Client: What surface does the binder cover on this lipoprotein from an unclassified Agarivorans?
Target sequence: MFSVKNNIVWLAVLLGVTACNSDKPLTDQNYTLHSSYSIENLSNYPFSLSITLNQQVITLGASPFSGTIAPGERRSLLEFVDIANANNPPSASFEQLTIQADLGDGMRTVYQQVTDQDWQHTISSNSKENYLLTLVDADLAL
Starting nanobody: QVQLVESGGGLVQAGGSLRLSCAASGSISSALLVGWYRQAPGKQRELVAAIFRNGYTYYADSVKGRFTLSRDNAKNTVYLQMNSLKPEDTAVYYCNVAKSDFYWGQGTQVTVSS

Backbone model:
């Protein structure tokens, strides 16, 4: 049994407002969605990432990125396919996402609480979605 | 980038069996999902069976116990064994491989007469 906590999903209706589309998620609980999550480091500092995934995502066979993200780099952190009619905002996929950087005075946490509004959400016509987190120097200030 | 060719569809009487095959032009061993969808006239396309990268398998409730999905990574081929077929299984069946994009076959018709 697959339970979708947000089966009344505003985002799925928003992008998929195409009447009579056979891929429309409102009528088919066997709908699949490819979800991907990226970070773009537009700061002058390398990022050290620590990622823990929600168990539901682990069950789908997902493995998160491990390592460092250089200045100017865009990196895919995670991707998976879900057999559900829901979107997968970052807060539903990451149990924890911690980004650390050394701003000249030692390693500091510069991002920790996954807030969905921080991510730019893009949906493609092939039942694909991407969430992009972009951080600049100003975002790293305490 | 990955081409998929389905075969094995056809006309069969209720209670019969069919085996669908899907040959992939590239490796399927790293795919996030390999599986089969179906679409009946006037209905939305639905996922019938899938194998995830970690080996977890999914079957739609309507086919559990009757359909068996398998794959042969060395041959880059996905199989759907369909037993105890019912008229409501009549549909076009599509092979699907999900990597960073979704790849689809052209579909194979399965028709189950009563």
């Amino acid at each position: 049994m697959f339970s979708v906590k947000n089966n009344i999903v505003w985002l799925a209706v928003l992008l998929g407002v195409t009447a009579c589309n056979s891929d429309k998620p409102l009528t088919d609980q066997n709908y699949t969605l490819h979800s991907s999550y990226s970070i773009e480091n537009l700061s002058n500092y390398p990022f050290s990432l620590s990622i823990t995934l929600n168990q539901q995502v682990i069950t789908l066979g997902a493995s998160p990125f491990s390592g460092t993200i250089a200045p100017g780099e865009r990196r895919s952190l995670l991707e998976f396919v879900d057999i559900a009619n829901a979107n997968n905002p970052p807060s539903a996929s990451f149990e924890q996402l911690t980004i650390q950087a050394d701003l000249g005075d030692g390693m500091r946490t510069v991002y920790q609480q996954v807030t969905d509004q921080d991510w730019q959400h893009t949906i493609s016509s092939n039942s694909k979605e991407n969430y992009l987190l972009t951080l600049v120097d100003a975002d790293l200030a305490l | 980038q990955v081409q998929l060719v389905e075969s094995g569809g056809g006309l069969v009487q209720a209670g019969g069996s069919l085996r669908l095959s899907c040959a992939a032009s590239g490796s399927i061993s790293s795919a996030l999902l390999v599986g089969w969808y179906r679409q009946a006239p006037g209905k939305q396309r639905e996922l019938v069976a899938a194998i995830f990268r970690n080996g977890y398998t999914y079957y739609a409730d309507s086919v559990k116990g009757r359909f068996t999905l398998s794959r042969d990574n060395a041959k880059n081929t996905v199989y759907l064994q369909m037993n105890s077929l019912k008229p409501e299984d009549t549909a076009v069946y599509y092979c699907n491989v999900a990597k960073s994009d979704f790849y689809w076959g052209q579909g194979t018709q399965v028709t189950v007469s009563s």

Consultant: It covers the target's strands bearing Thr32, His34, Val81, Ile83 and Lys128, plus a helical patch at Thr59 and Leu60. Numbering is sequential along each chain, not by antibody convention. However plausible, the structures and binding effects here are computed, never measured. Each variant is built on, and compared with, the best design so far, the incumbent.

Client: Which way does affinity move with F52W?

Consultant: Sharply upward, by prediction, making this the incumbent. In CDR2, tryptophan keeps phenylalanine's contacts with target Leu60 and Ile83 and adds a hydrogen bond to the target's Val81 backbone. Its ring NH probably supplies what phenylalanine cannot. Binder Tyr56 also settles against target Thr59 and Leu60.

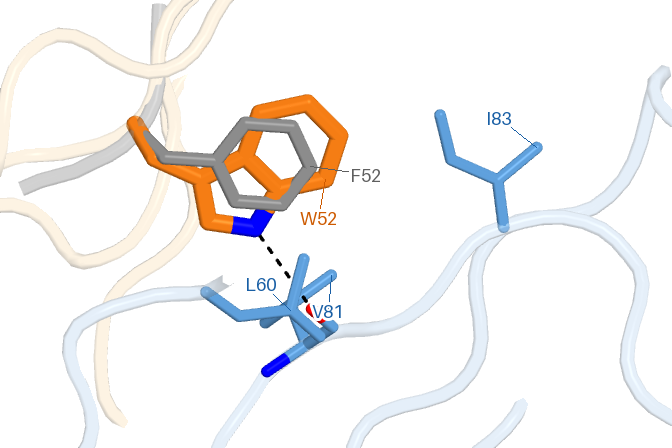
F52W beside target Leu60, Val81 and Ile83, with the old side chain gray, the new one orange and target residues blue. Each close-up shows one of several predicted models, with close polar atoms joined by dashes; some don't hold up in repeat predictions, and the text doesn't count them.

Client: Is L32I+N54S+F102L expected to enhance or reduce affinity?

Consultant: To reduce it greatly. The original residues touch target Glu79 and Val81 from CDR1, Thr59 and Gly61 from CDR2, and His34 and Val81 from CDR3. The variant has no reliable placement, so blame cannot be assigned.

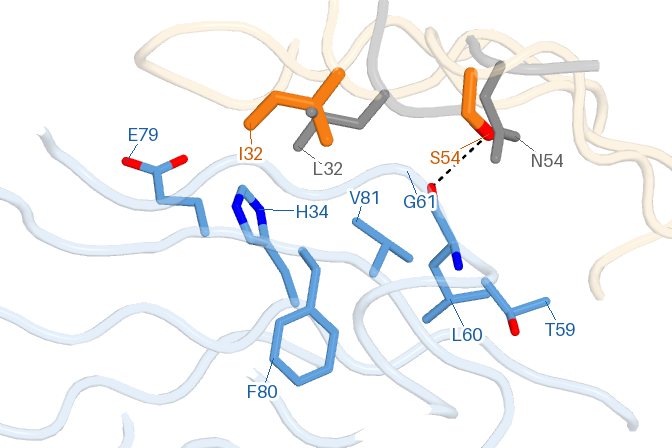
L32I and N54S with target Thr59, Gly61, Glu79 and Val81.

Client: Does F102L alone weaken the interaction?

Consultant: Yes, it is predicted to. Leucine trades the ring's contacts with target His34 and Val81 for Thr32 and Ser127, and binder Asp101 loses its salt bridge to target Lys128. The new contacts apparently don't compensate.

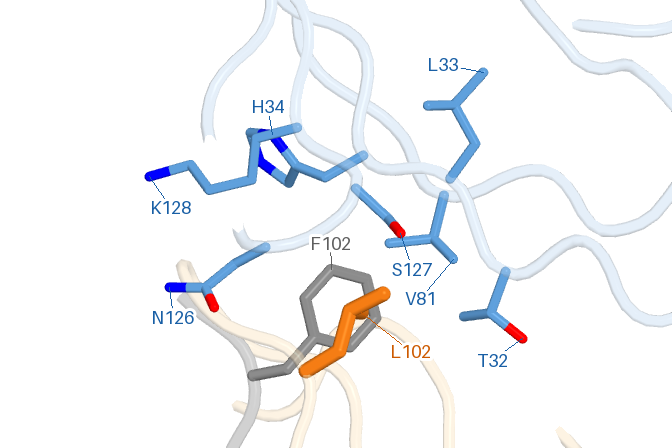
F102L among target Thr32, His34, Val81 and Ser127.

Client: Would you keep or drop N54D+A98K+F102M?

Consultant: Drop it; predicted binding suffers badly, with no dependable pose. Aspartate lacks the NH that binder Asn54 likely donates to the target's Thr59 backbone, and lysine puts a long, charged chain where alanine grazes target Val81. Neither explanation is isolated.

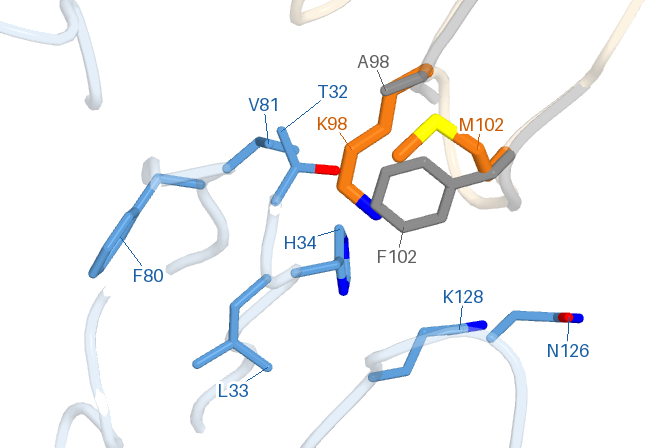
F102M and A98K laid onto the earlier pose, near target His34 and Val81.

Client: Would Y58R+D101E+F102V make a stronger or weaker binder?

Consultant: Much stronger, as modelled, and it becomes the incumbent. Binder position 58 exchanges contact with target Ile83 for a salt bridge to Asp82. Glu101 keeps the bridge to target Lys128 and also lies against it, while Val102 moves to target Thr32 and Ser127. Binder Asn96 gains a hydrogen bond to that threonine. This variant alone cannot apportion the credit.

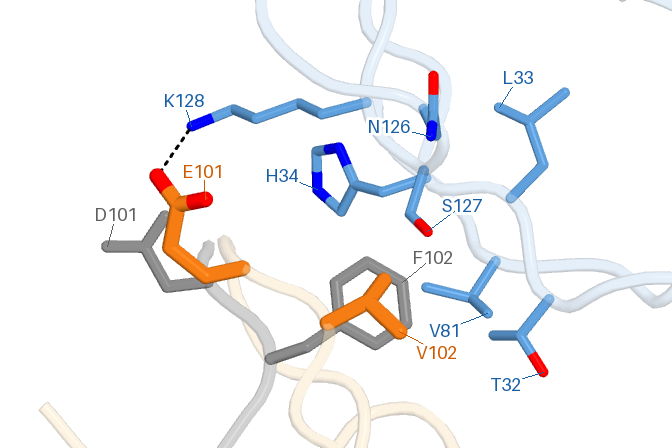
F102V and D101E with target Thr32, Ser127 and Lys128.

Client: After L32I+W52M+N54Y, how well does it bind?

Consultant: Probably far less well; the model finds no convincing arrangement. Methionine cannot donate tryptophan's hydrogen bond to target Val81, and tyrosine is much bulkier than asparagine beside target Thr59. Either could contribute.

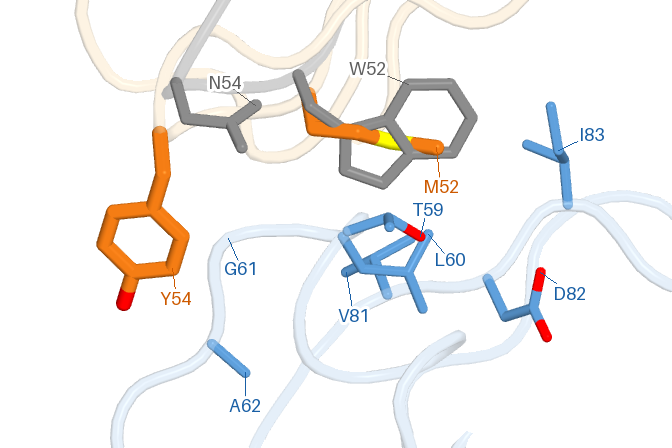
W52M and N54Y near target Thr59, Leu60, Val81 and Ile83.

Client: Where does affinity go with N54D+N96L+E101I?

Consultant: Steeply downward in the prediction, leaving the pose uncertain. The swaps replace polar partners of target Thr59, Thr32 and Lys128 all at once, so their effects are inseparable.

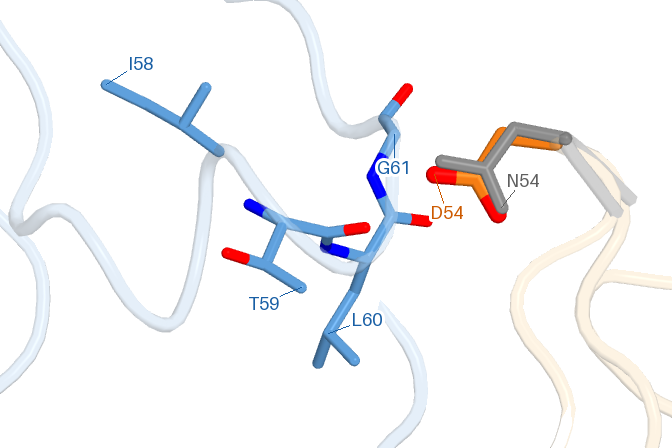
N54D laid onto the earlier pose, beside target Thr59, Leu60 and Gly61.

Client: Should W52F+Y56R+E101D enhance or reduce affinity?

Consultant: A large reduction is expected. Phe52 loses the hydrogen bond to target Val81 and touches Asp82 instead of Ile83. Arg56 keeps target Thr59 but loses Leu60. Asp101 preserves the contacts with target Lys128, so suspicion falls on CDR2.

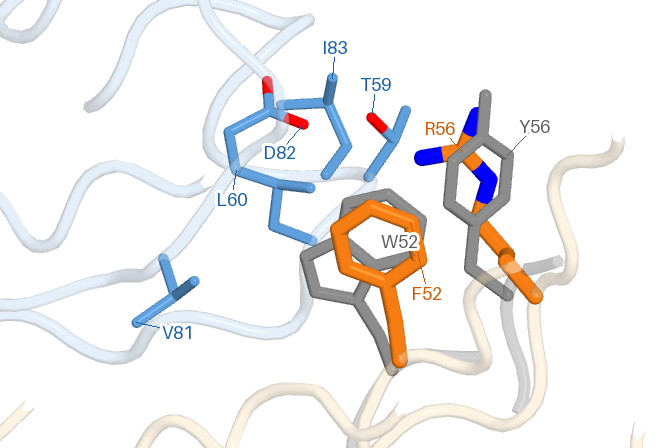
W52F and Y56R with target Thr59, Leu60, Val81, Asp82 and Ile83.

Client: Does N54F loosen the interaction?

Consultant: Yes, greatly, according to the model. Phenylalanine still touches target Gly61 but cannot hydrogen-bond to the Thr59 backbone. Nonpolar bulk seems a poor substitute for that bond.

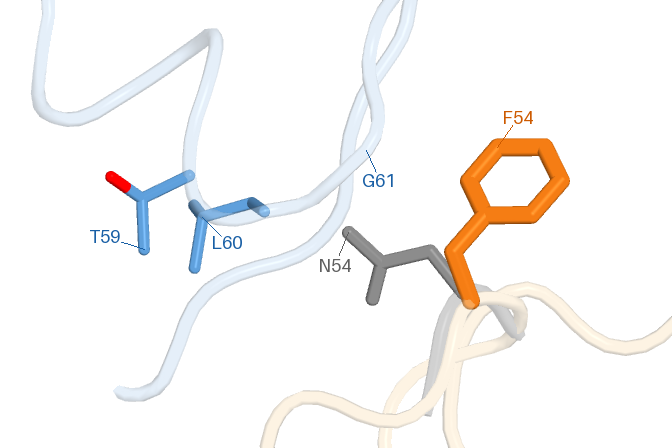
N54F beside target Thr59, Leu60 and Gly61.

Client: Keep or drop W52F+Y56R+S100E?

Consultant: Drop it; computed binding falls a long way. Phe52 retains only target Leu60, and Arg56 merely brushes target Thr59 and Leu60. Glu100 keeps serine's backbone hydrogen bond to target Lys128, again pointing toward the CDR2 pair.

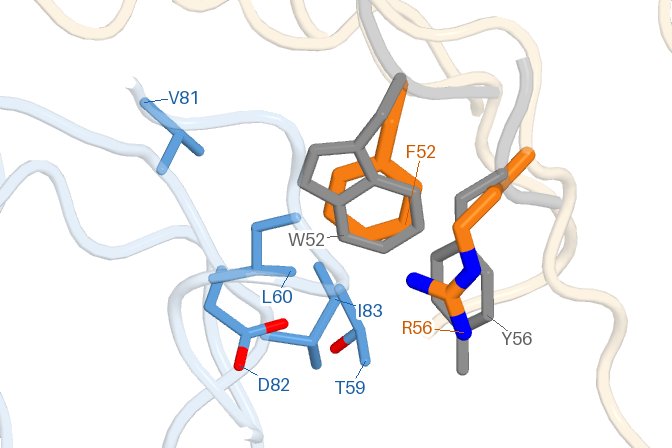
W52F and Y56R near target Thr59, Leu60, Val81 and Ile83.

Client: Is the binder stronger or weaker with V102E?

Consultant: Much weaker, by prediction. Glutamate replaces valine's snug fit against target Thr32 and Ser127 with a hydrogen bond to Thr32, while the binder's framework Tyr37 loses its bonds to that residue. The newcomer may be displacing a better partner.

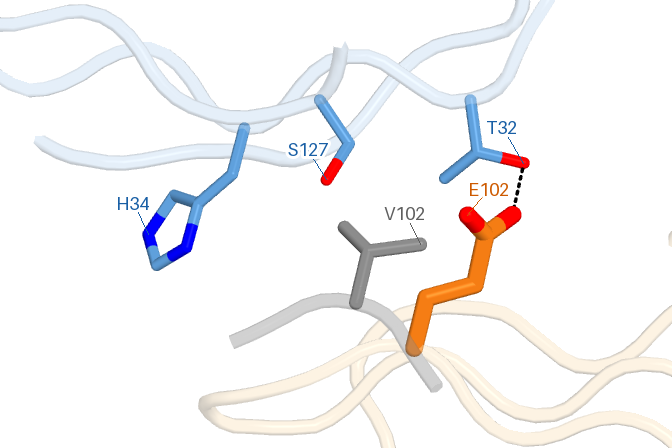
V102E with target Thr32, His34 and Ser127.

Client: How well does L32I+E101N+V102I bind?

Consultant: Probably about as well as before, so the incumbent stays. Ile32 still meets target Val81, Asn101 hydrogen-bonds to target Lys128, and Ile102 adds target Leu33 to valine's contacts. The salt bridge to Lys128 looks replaceable, though gains elsewhere could mask its loss.

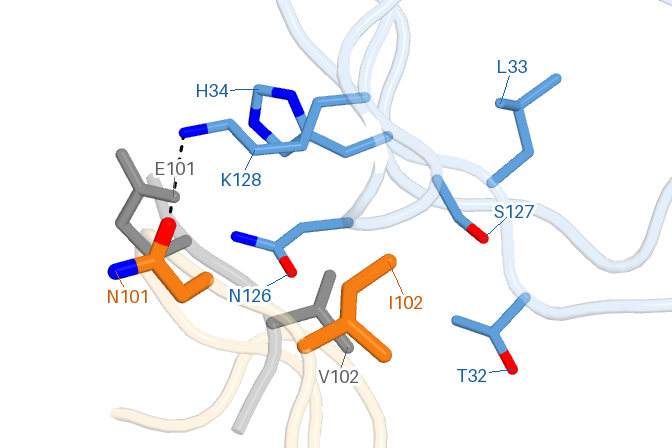
V102I and E101N with target Thr32, Leu33, Ser127 and Lys128.

Client: Which direction does N96L send affinity?

Consultant: Far downward, as computed. Leucine still touches target Thr32 but cannot make asparagine's hydrogen bond. The pose shifts, and binder Tyr37 loses its bond to that threonine's backbone, suggesting that these polar contacts support each other.

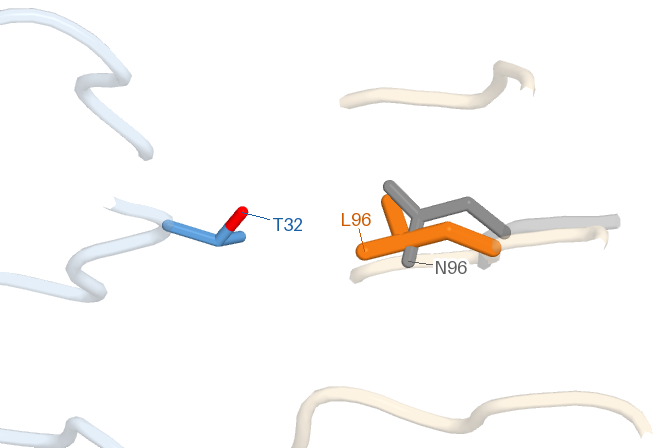
N96L beside target Thr32.

Client: Is L33E+N54R+S100D likely to enhance or reduce affinity?

Consultant: It is expected to reduce it heavily, and no trustworthy pose emerges. Charges replace the binder's neutral contacts with target Val81, Thr59 and Lys128. Glutamate against nonpolar Val81 is one plausible culprit, but isn't tested alone.

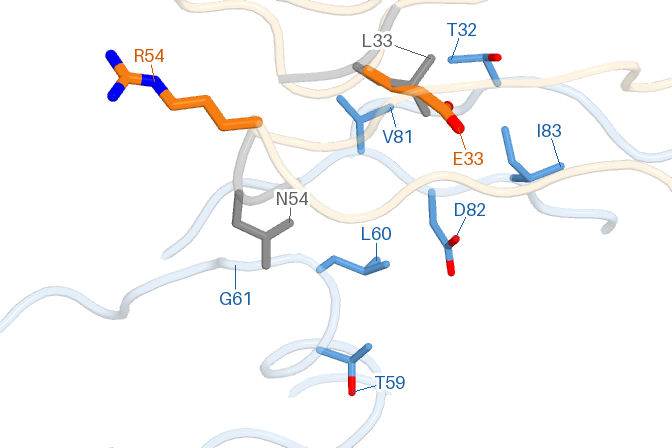
N54R and L33E laid onto the earlier pose, near target Thr59, Gly61 and Val81.

Client: Does N54S weaken the interaction?

Consultant: Yes, in the prediction, though less severely than phenylalanine. Serine bonds to the target's backbone at Leu60 instead of Thr59 and loses Gly61. Polarity alone seems insufficient; asparagine's reach probably matters too.

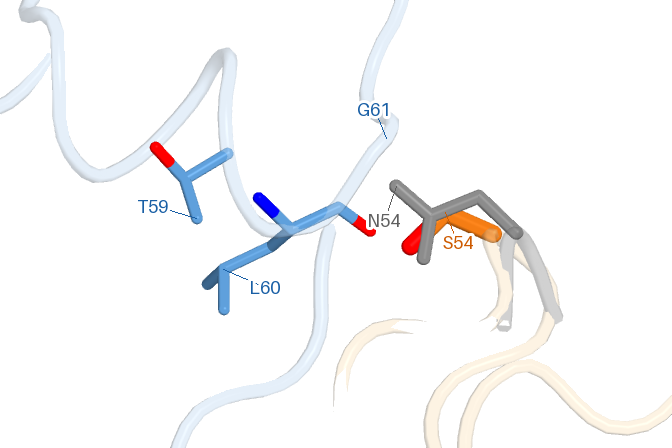
N54S beside target Thr59, Leu60 and Gly61.

Client: Would you keep S100T?

Consultant: Either way; predicted binding hardly shifts, and the incumbent stands. Serine's backbone hydrogen bond to target Lys128 gives way to glancing contacts with target His34, Glu79 and Lys128, so that bond appears to contribute little.

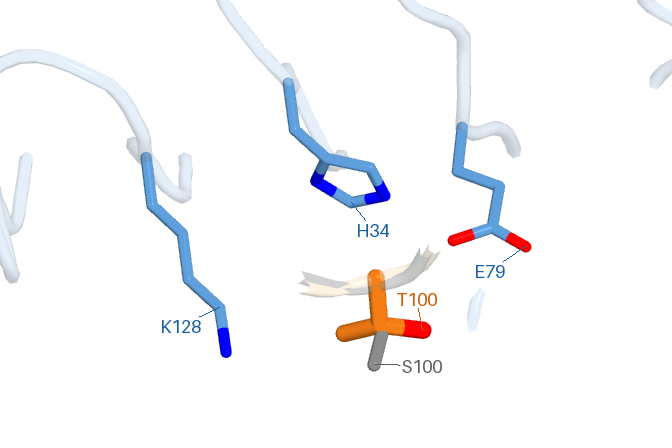
S100T near target His34, Glu79 and Lys128.

Client: Would R58Y give a stronger or weaker binder?

Consultant: A much weaker one, as modelled. Tyrosine regains target Ile83 but forfeits the salt bridge to Asp82, and the pose moves. This isolated reversal suggests that arginine supplies an important part of the earlier triple swap's gain.

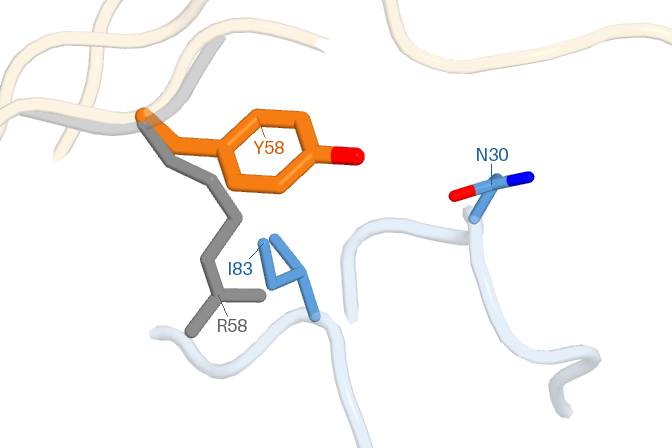
R58Y with the old binder laid onto the new pose, near target Asn30 and Ile83.

Client: And how well does it bind after A98L?

Consultant: Probably far less well. Leucine touches target Val81 just as alanine does, but the binder shifts: its Leu33 loses Val81, and its Tyr37 loses its bonds to target Thr32. There seems to be little spare room here.

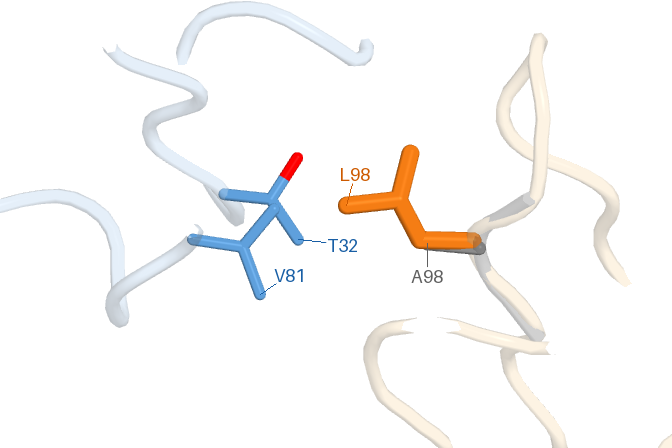
A98L with the old binder laid onto the new pose, near target Thr32 and Val81.

Client: Which design comes out best overall?

Consultant: The one carrying F52W+Y58R+D101E+F102V, predicted to bind far better than the start, with a confidently modelled interface.
Final sequence: QVQLVESGGGLVQAGGSLRLSCAASGSISSALLVGWYRQAPGKQRELVAAIWRNGYTRYADSVKGRFTLSRDNAKNTVYLQMNSLKPEDTAVYYCNVAKSEVYWGQGTQVTVSS

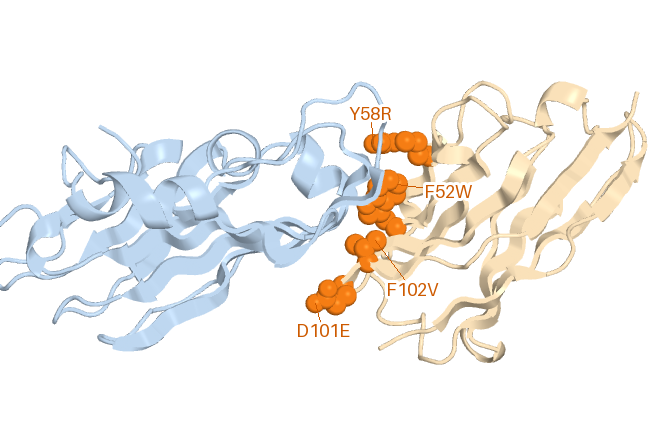
The final complex, with the target pale blue, the binder pale orange and side chains that differ from the start as orange spheres.

Client: So what does this target want from a binder?

Consultant: The predictions favor three features in CDR2: Trp52, which covers target Leu60 and Ile83 while bonding to the Val81 backbone; Asn54, which reaches the target's Thr59 backbone; and a positive Arg58 opposite target Asp82. Binder Tyr56 is worth retaining, though it never changes alone.

They also favor polar partners for target Thr32, namely binder Tyr37 and Asn96, with nonpolar valine or perhaps isoleucine at 102. Against target Val81, binder position 98 should stay small. Binder positions 32, 100 and 101 look more forgiving of similar side chains.

They argue against replacing Asn54, against leucine at 96 or 98, and against glutamate at 102. Above all, avoid swaps that disturb the hydrogen bonds around target Thr32 and Thr59.